Side chains at a nanobody interface with a spore coat U domain

A lysine reaches out from a strand of our target, offering a positive charge at its tip and a hydrocarbon stem along the way. Around it lie hydrophobic and polar strand residues, and beyond them runs a loop carrying a pair of alanines. The target is a spore coat U domain-containing protein from Gammaproteobacteria, and our sequence may be just one domain of it.

Here is the target: MNGKRFVVLLSMFTGFLYGEQAQDVSEISIQIAQGCVLDNGSGGHAFGTINFGEHSNLLNGVNAISSIGNGSIGFRCSPNLSFRVELGNGQNATGSNRQLLNSTTNQLIPYQLFQDAARSLVWDSNNAVTGTANGKQKWLTIYGAISPQASTPSAGQYRDSVEVLLVF

And here is the starting nanobody: EVQLVESGGGVVQPGGSLRLSCAASGFLFDKFKMSWVRQAPGKGPEWVSSIYDEGDLTLYADSVKGRFTISRDNSKNTLYLQMNSLRPEDTALYYCAKEGSFLGVKVDYSSQGTLVTVSS

Modelled complex:
Amino acid sequence: MNGKRFVVLLSMFTGFLYGEQAQDVSEISIQIAQGCVLDNGSGGHAFGTINFGEHSNLLNGVNAISSIGNGSIGFRCSPNLSFRVELGNGQNATGSNRQLLNSTTNQLIPYQLFQDAARSLVWDSNNAVTGTANGKQKWLTIYGAISPQASTPSAGQYRDSVEVLLVF
Amino acid sequence: EVQLVESGGGVVQPGGSLRLSCAASGFLFDKFKMSWVRQAPGKGPEWVSSIYDEGDLTLYADSVKGRFTISRDNSKNTLYLQMNSLRPEDTALYYCAKEGSFLGVKVDYSSQGTLVTVSS
Repeated sequence: MNGKRFVVLLSMFTGFLYGEQAQDVSEISIQIAQGCVLDNGSGGHAFGTINFGEHSNLLNGVNAISSIGNGSIGFRCSPNLSFRVELGNGQNATGSNRQLLNSTTNQLIPYQLFQDAARSLVWDSNNAVTGTANGKQKWLTIYGAISPQASTPSAGQYRDSVEVLLVF
Repeated sequence: EVQLVESGGGVVQPGGSLRLSCAASGFLFDKFKMSWVRQAPGKGPEWVSSIYDEGDLTLYADSVKGRFTISRDNSKNTLYLQMNSLRPEDTALYYCAKEGSFLGVKVDYSSQGTLVTVSS
């Protein structure tokens, strides 16, 4: 019995001498701040399109209403914060007068956006929706109108884009 | 079917106050925006005020801003309009309306309304 026990002991400790473990401390923290965010209900900022639909003429005008995912504005604010939601005049406006553009013909169709279903209160940067938040997701409805047009516009697609500004 | 019943109208002097009520039934009241609309003799309908479903956001026509206050009690399915500093031009038939998400463009007027007369 010569001291050949070293064979067993030596093989065992080589697997367990790994000082190759790296250890570090990661800090976990959170900061809660008061404020508002635009929120489409899925963590994004795309609110979709208000569609006036297809028409062969505009003699009687056209109304449209936003819905969630189709133009309605979603946001959330800390409770008791005052907020103001402004709408831009779009990319084709003359002053405060909004217009839909056919980019092929450069023809324009005037339209307007309103805060109320009766379409009495214009919604723009000077005429904003204001309120006090309750901490919950809020959805604002946009009411659109194209006034009666005596002339039928050229066939095609008419578009505009409107900026949303949430101020708190 | 949607039913809206207005009450609280009457005759008042200029500078007086009235509180209108609208009892609602036949729909989930707390899921809809509500409005007050008025019609003066010989004139078309005029939007007065609207309120969001939770009562936390209110809108007013310029002609009534600062004098009228819209409110709702969702536990009682009731809409209110507090009218202060009344003027002769506020004389009208007042009625409430449900804003319908299904119709998009139509406001359901109640059947009769309530008459407000402001006269000296």

Numbering runs sequentially along each chain and follows no antibody scheme. Every structure and effect here comes from a model's prediction of the interface, with nothing measured.

That lysine is the target's K138, and it starts in a salt bridge with binder D56. Along the strands, binder L57 rests on V129, Y52 lies against L140 and hydrogen bonds to the backbone of T141, K33 bonds to T141, and E99 bonds to Y143. At the target's loop, binder W47 covers D116, A118, S120 and L121, while L59 meets Q115 and D116. Each mutant is made from, and compared with, the best design so far, which we call the incumbent.

We begin with L57M+L59M, which is far less likely to bind, by the model. The leucines sat against target V129, Q115 and D116, and with methionines the nanobody has no reliable placement. Methionine is hydrophobic too, but its flexible, unbranched chain may fit these surfaces less well.

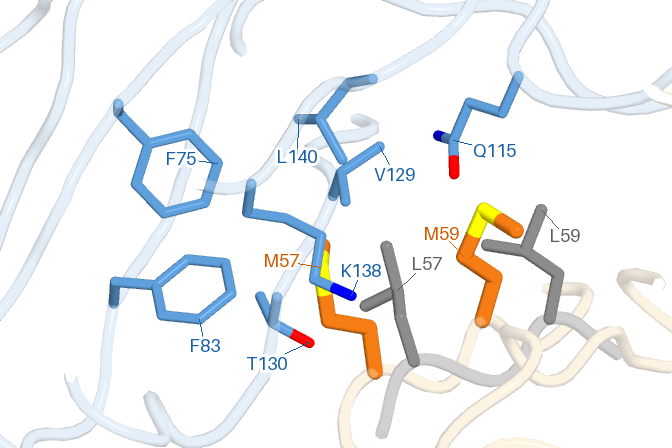
L57M+L59M near target Q115, V129 and L140, with old side chains gray, new ones orange and target residues blue. Throughout, dashed lines are the polar contacts of just the one model drawn; the text follows the consensus of the predictions, so the two can differ.

K33L+L59Y is predicted to impair binding severely. Leucine cannot make the lysine's hydrogen bond to target T141, and tyrosine brings a large ring to the spot beside Q115 and D116. The model settles on no convincing complex, and either mutation could be responsible.

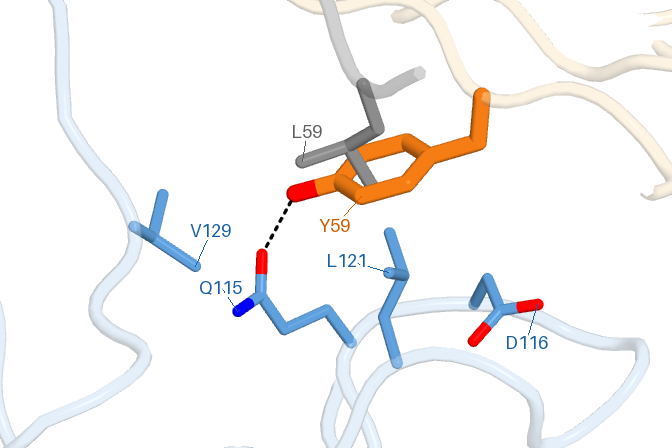
L59Y beside target Q115, D116, L121 and V129.

Next is E54Q+L57K, expected to be a much weaker binder. Binder E54 only grazed target N134 and K138, while L57 leaned on V129. We get no dependable structure, but removing a negative charge and adding a positive one near K138 is plausibly unfavorable.

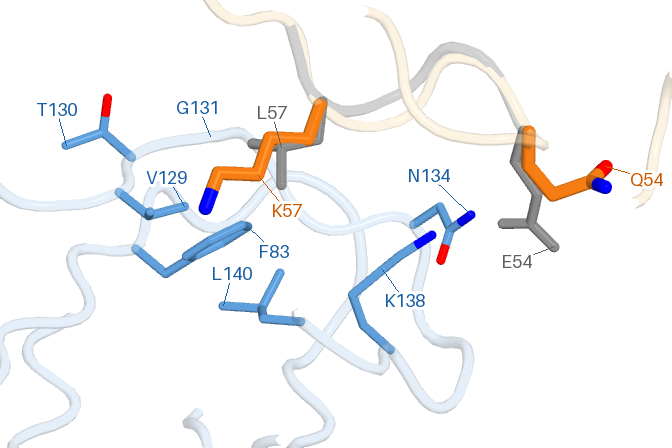
E54Q+L57K laid onto the incumbent's pose, near target V129, N134 and K138.

Now take L57I alone, which is predicted to improve binding. Where leucine met target V129, isoleucine also reaches F83 and K138. These side chains have the same atoms and differ in where they branch, so the gain probably comes from shape, with a branch next to the backbone suiting this patch. This mutant becomes the incumbent.

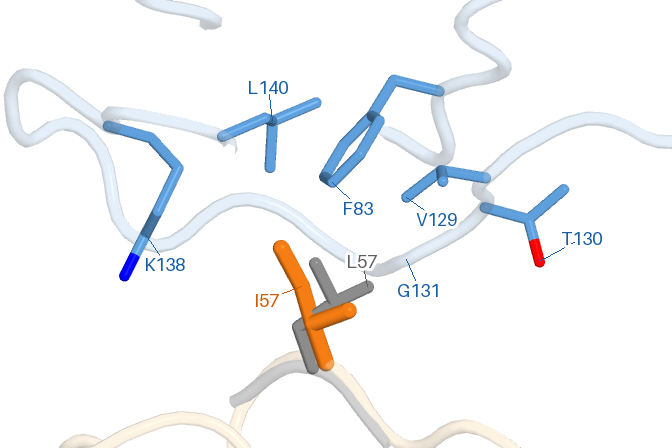
L57I among target F83, V129, K138 and L140.

With E54I+G104Y, the model finds binding far less likely. In the incumbent, E54 forms a salt bridge with target K138, which isoleucine cannot keep. Binder G104 brushes I65 and A117, where a tyrosine may lack room. Without a trustworthy pose, both explanations remain guesses.

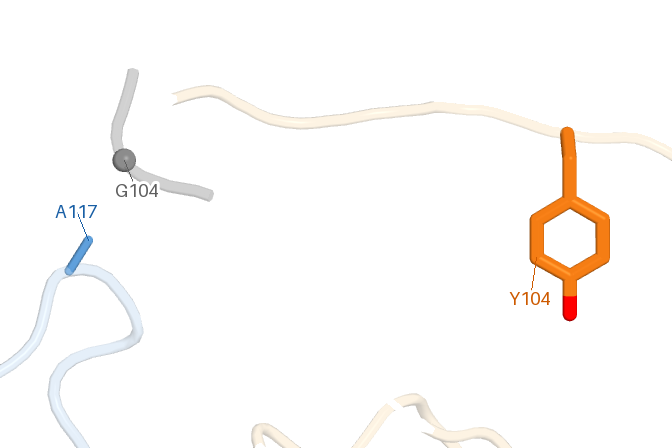
G104Y laid onto the incumbent's pose, beside target A117.

I57L+E99G is expected to be a far weaker binder. It gives up the isoleucine's reach to target F83 and K138, along with the glutamate's contact with A117 and hydrogen bond to Y143. This is simply the starting sequence with E99G, yet it has no clear docking position, which suggests that the glutamate matters.

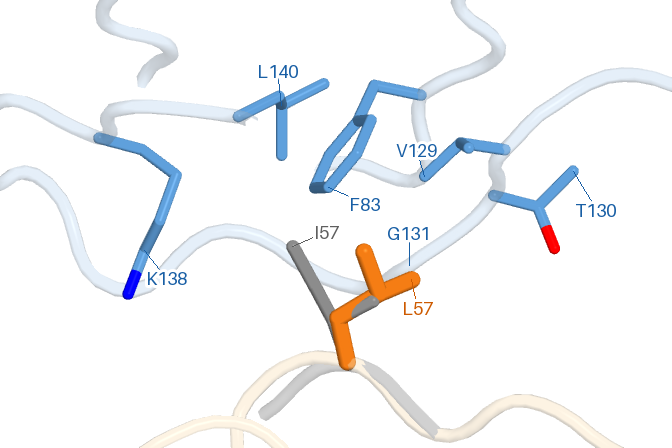
I57L placed on the incumbent's pose, near target F83, V129 and K138.

For E54D+E99I, the prediction is impaired binding. The aspartate keeps the salt bridge to target K138 and adds a hydrogen bond to N134. The isoleucine still touches A117 but loses both the packing and the hydrogen bond with Y143. That loss looks the likelier cause, though the mutations are not separated.

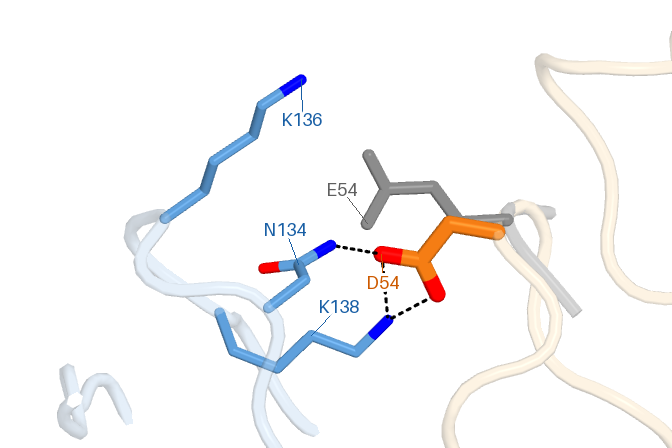
E54D beside target N134, K136 and K138.

E99Y+L103M makes the nanobody much less likely to bind, by the model. Tyrosine keeps target A117 and lets go of Y143. Methionine lies against I68 and W139, where leucine had only skimmed I65. Elsewhere, binder D56 gains a backbone hydrogen bond with T132, but binder K33 and Y52 lose their bonds to T141. The interface seems to shift, at a cost the new contacts do not repay.

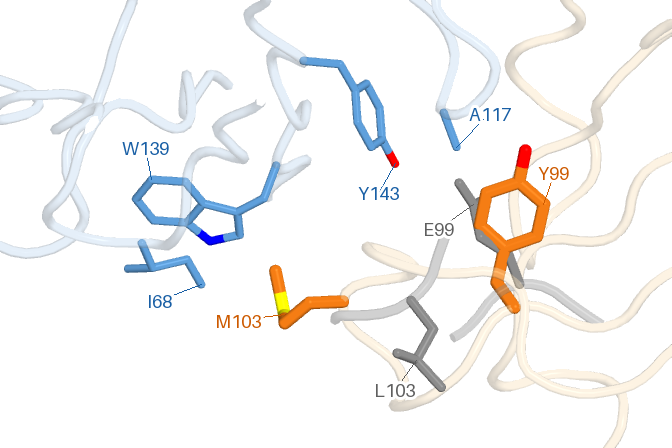
E99Y+L103M near target I68, A117, W139 and Y143, with the old binder laid onto the new pose.

Then comes I57F+S101F, predicted to impair binding greatly. Isoleucine fitted among target F83, V129 and K138, and the serine had no lasting contact. Either new ring might crowd the interface, but the mutant's placement is too uncertain to tell us.

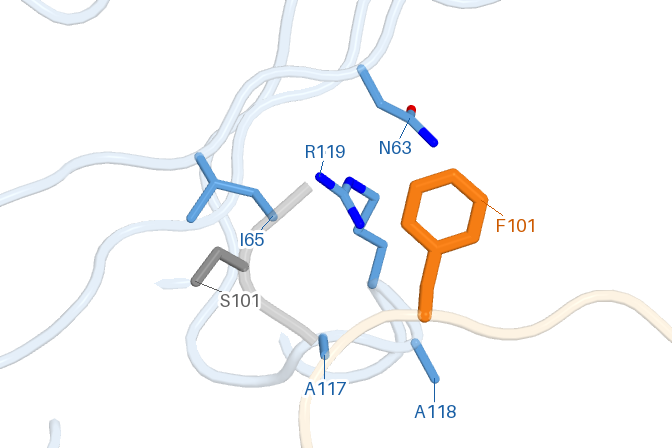
S101F set on the incumbent's pose, near target N63, I65, A117 and R119.

I57V+V107F is expected to be a stronger binder. At binder position 57, valine keeps only target F83. At 107, where valine made no steady contact, phenylalanine settles on A118, and an alanine plausibly leaves room for a ring to lie close. Binder D56 also gains a backbone hydrogen bond with T132, while binder L103 and K106 come to rest on I65 and A117, respectively. We cannot divide the credit, and both mutations pass into the new incumbent.

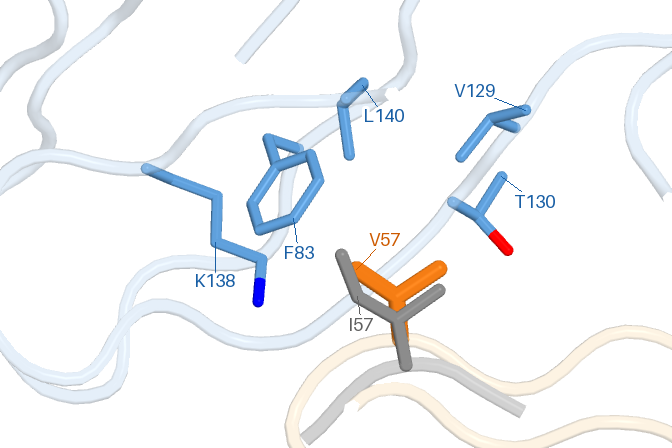
I57V among target F83, V129, K138 and L140.

By the model, L103V+K106E is more likely to bind. Valine extends the leucine's contact with target I65 to N63 and A64. Glutamate keeps the lysine's contact with A117, adds I65 and forms a salt bridge with R119, and binder F107 now touches A117 too. Trading a positive charge for a negative one beside an arginine makes chemical sense, though the valine may contribute as well. We carry both forward.

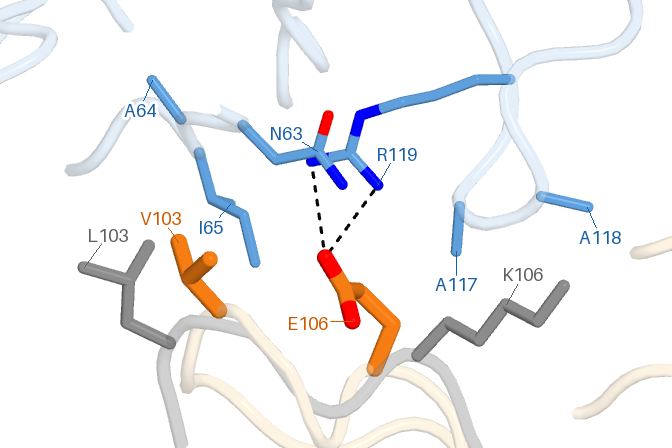
L103V+K106E with target N63, A64, I65, A117 and R119.

The single mutation L59F is predicted to impair binding sharply. Leucine sat against target Q115 and D116, and with phenylalanine no credible complex emerges. Here the responsible mutation is unambiguous. Together with the earlier methionine and tyrosine mutants, it suggests that this spot needs leucine's size and shape as well as its hydrophobicity.

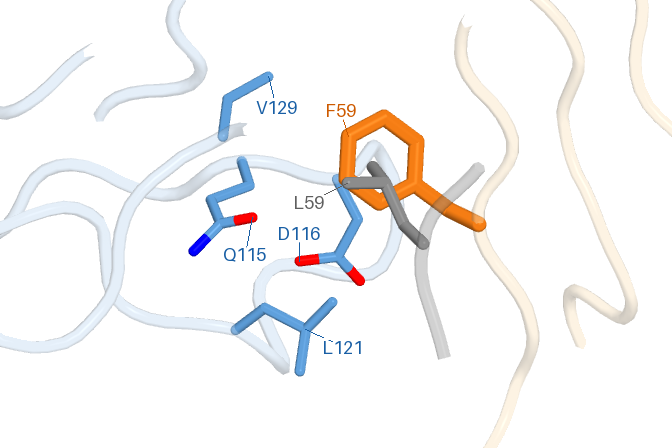
L59F beside target Q115, D116, L121 and V129.

From Y52F+F102W we expect a much weaker binder. Binder Y52 lay against target K138 and L140 and bonded to the backbone of T141, presumably through the hydroxyl that phenylalanine lacks. Binder F102 hardly reached I65, and tryptophan adds bulk there. The missing hydroxyl is a tempting explanation, but there is no reliable structure to check it against.

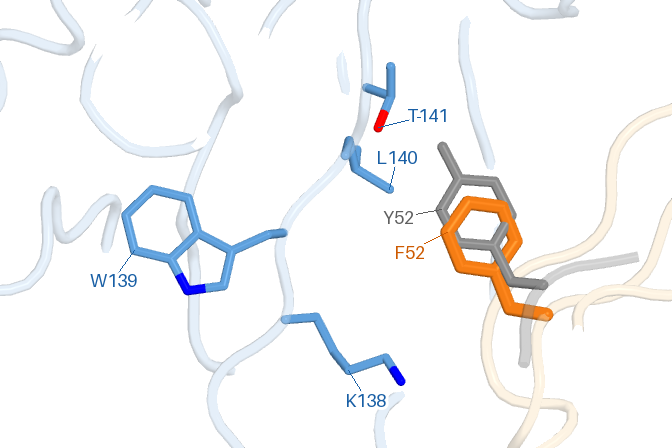
Y52F beside target K138, W139, L140 and T141.

E54D+V57A comes out of the model far less likely to bind. In the incumbent, E54 hydrogen bonds to target N134 and V57 touches F83, and shortening both leaves the docking unresolved. Aspartate made sensible contacts in an earlier mutant, so suspicion falls on alanine being too small for the hydrophobic patch.

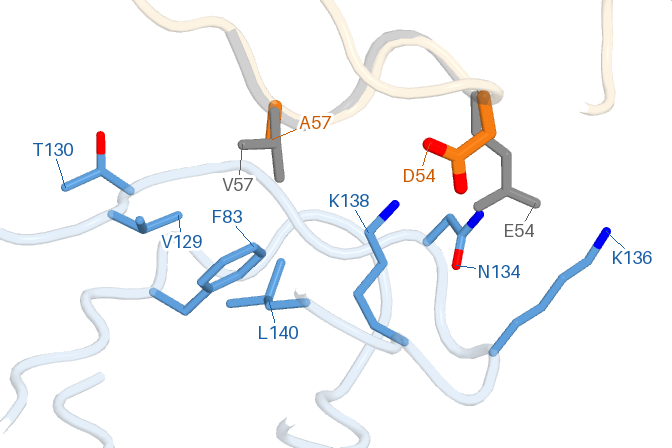
E54D+V57A laid onto the incumbent's pose, near target F83, V129, N134 and K138.

D56W+F107T is predicted to impair binding heavily. Tryptophan cannot replace the aspartate's salt bridge to target K138, and its bulk may disturb the backbone pairing with T132. Threonine offers A117 and A118 much less surface than phenylalanine did. The model cannot place this mutant with confidence, and both losses may count.

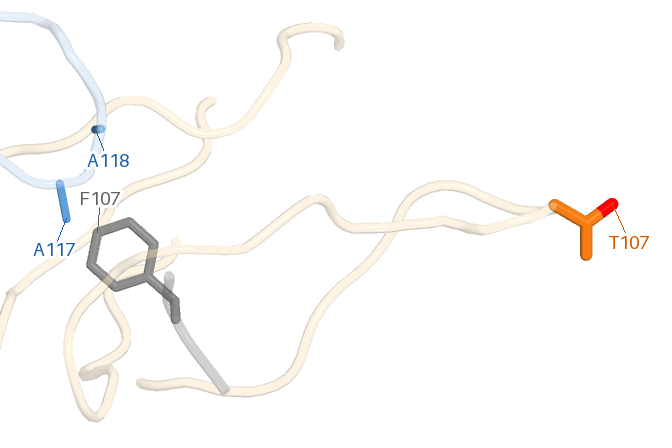
F107T placed on the incumbent's pose, beside target A117 and A118.

E106Y is expected to be a weaker binder. Glutamate touched target I65 and A117 and paired with R119, whereas tyrosine finds no steady partner. The neighboring binder F107 also comes away from A117 and A118, although binder E99 gains packing against Y143. So the glutamate appears to help seat this whole stretch of the nanobody.

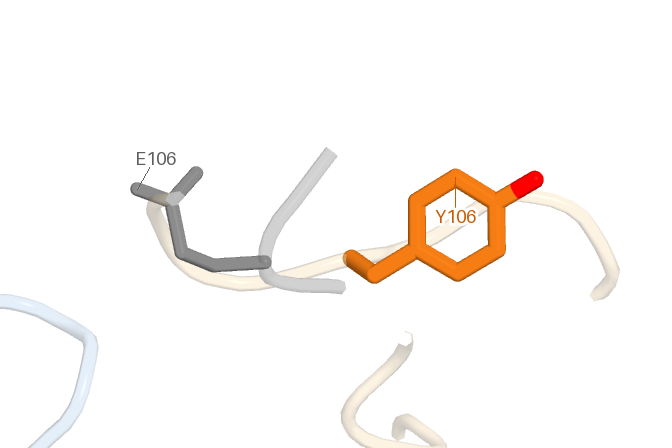
E106Y with the old binder laid onto the new pose, and no target residue near enough to be drawn.

The best design overall is therefore the incumbent that emerged with L103V+K106E. It differs from the start by L57V+L103V+K106E+V107F, its interface is confidently modelled, and it is predicted to be a far stronger binder than the starting nanobody.

Here is its sequence: EVQLVESGGGVVQPGGSLRLSCAASGFLFDKFKMSWVRQAPGKGPEWVSSIYDEGDVTLYADSVKGRFTISRDNSKNTLYLQMNSLRPEDTALYYCAKEGSFVGVEFDYSSQGTLVTVSS

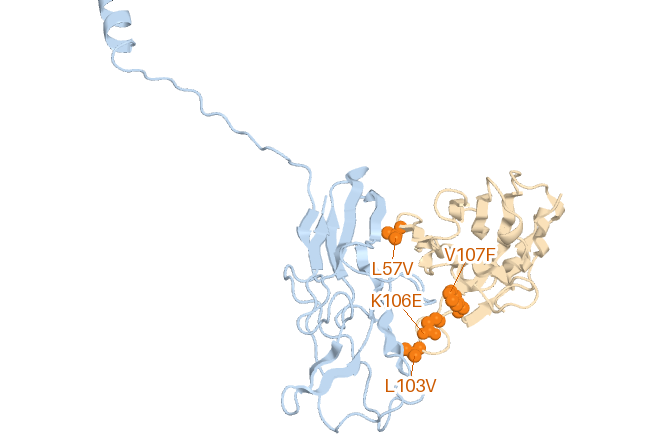
The whole final complex, with the target pale blue, the binder pale orange and the side chains of L57V+L103V+K106E+V107F as orange spheres.

So what does this target want from a binder? Along the strands, the predictions favor a polar network. Acidic binder residues gather around target K138, with D53 and D56 forming salt bridges to it, E54 bonding to nearby N134, and the backbone of D56 pairing with T132. Binder Y52 lies on K138 and L140 and bonds to the backbone of T141, binder K33 bonds to T141 and Y143, and binder E99 bonds to Y143. Against target F83, the preference at binder position 57 is for a hydrophobic side chain branched near the backbone, valine or isoleucine.

Around the target's loop, the favored design keeps W47, which no mutant tests, spread over D116, A118, S120 and L121, and keeps leucine at 59 against Q115 and D116. It places a compact hydrophobic residue at 103 on target N63 to I65, an acid at 106 facing R119, and an aromatic ring at 107 over A117 and A118.

The predictions argue most directly against phenylalanine at binder position 59 and tyrosine at 106. Less certainly, because those mutations come in pairs, they discourage a charged, flexible, very large or very small residue at 57, and the removal of the polar groups at 33, 52, 56 and 99.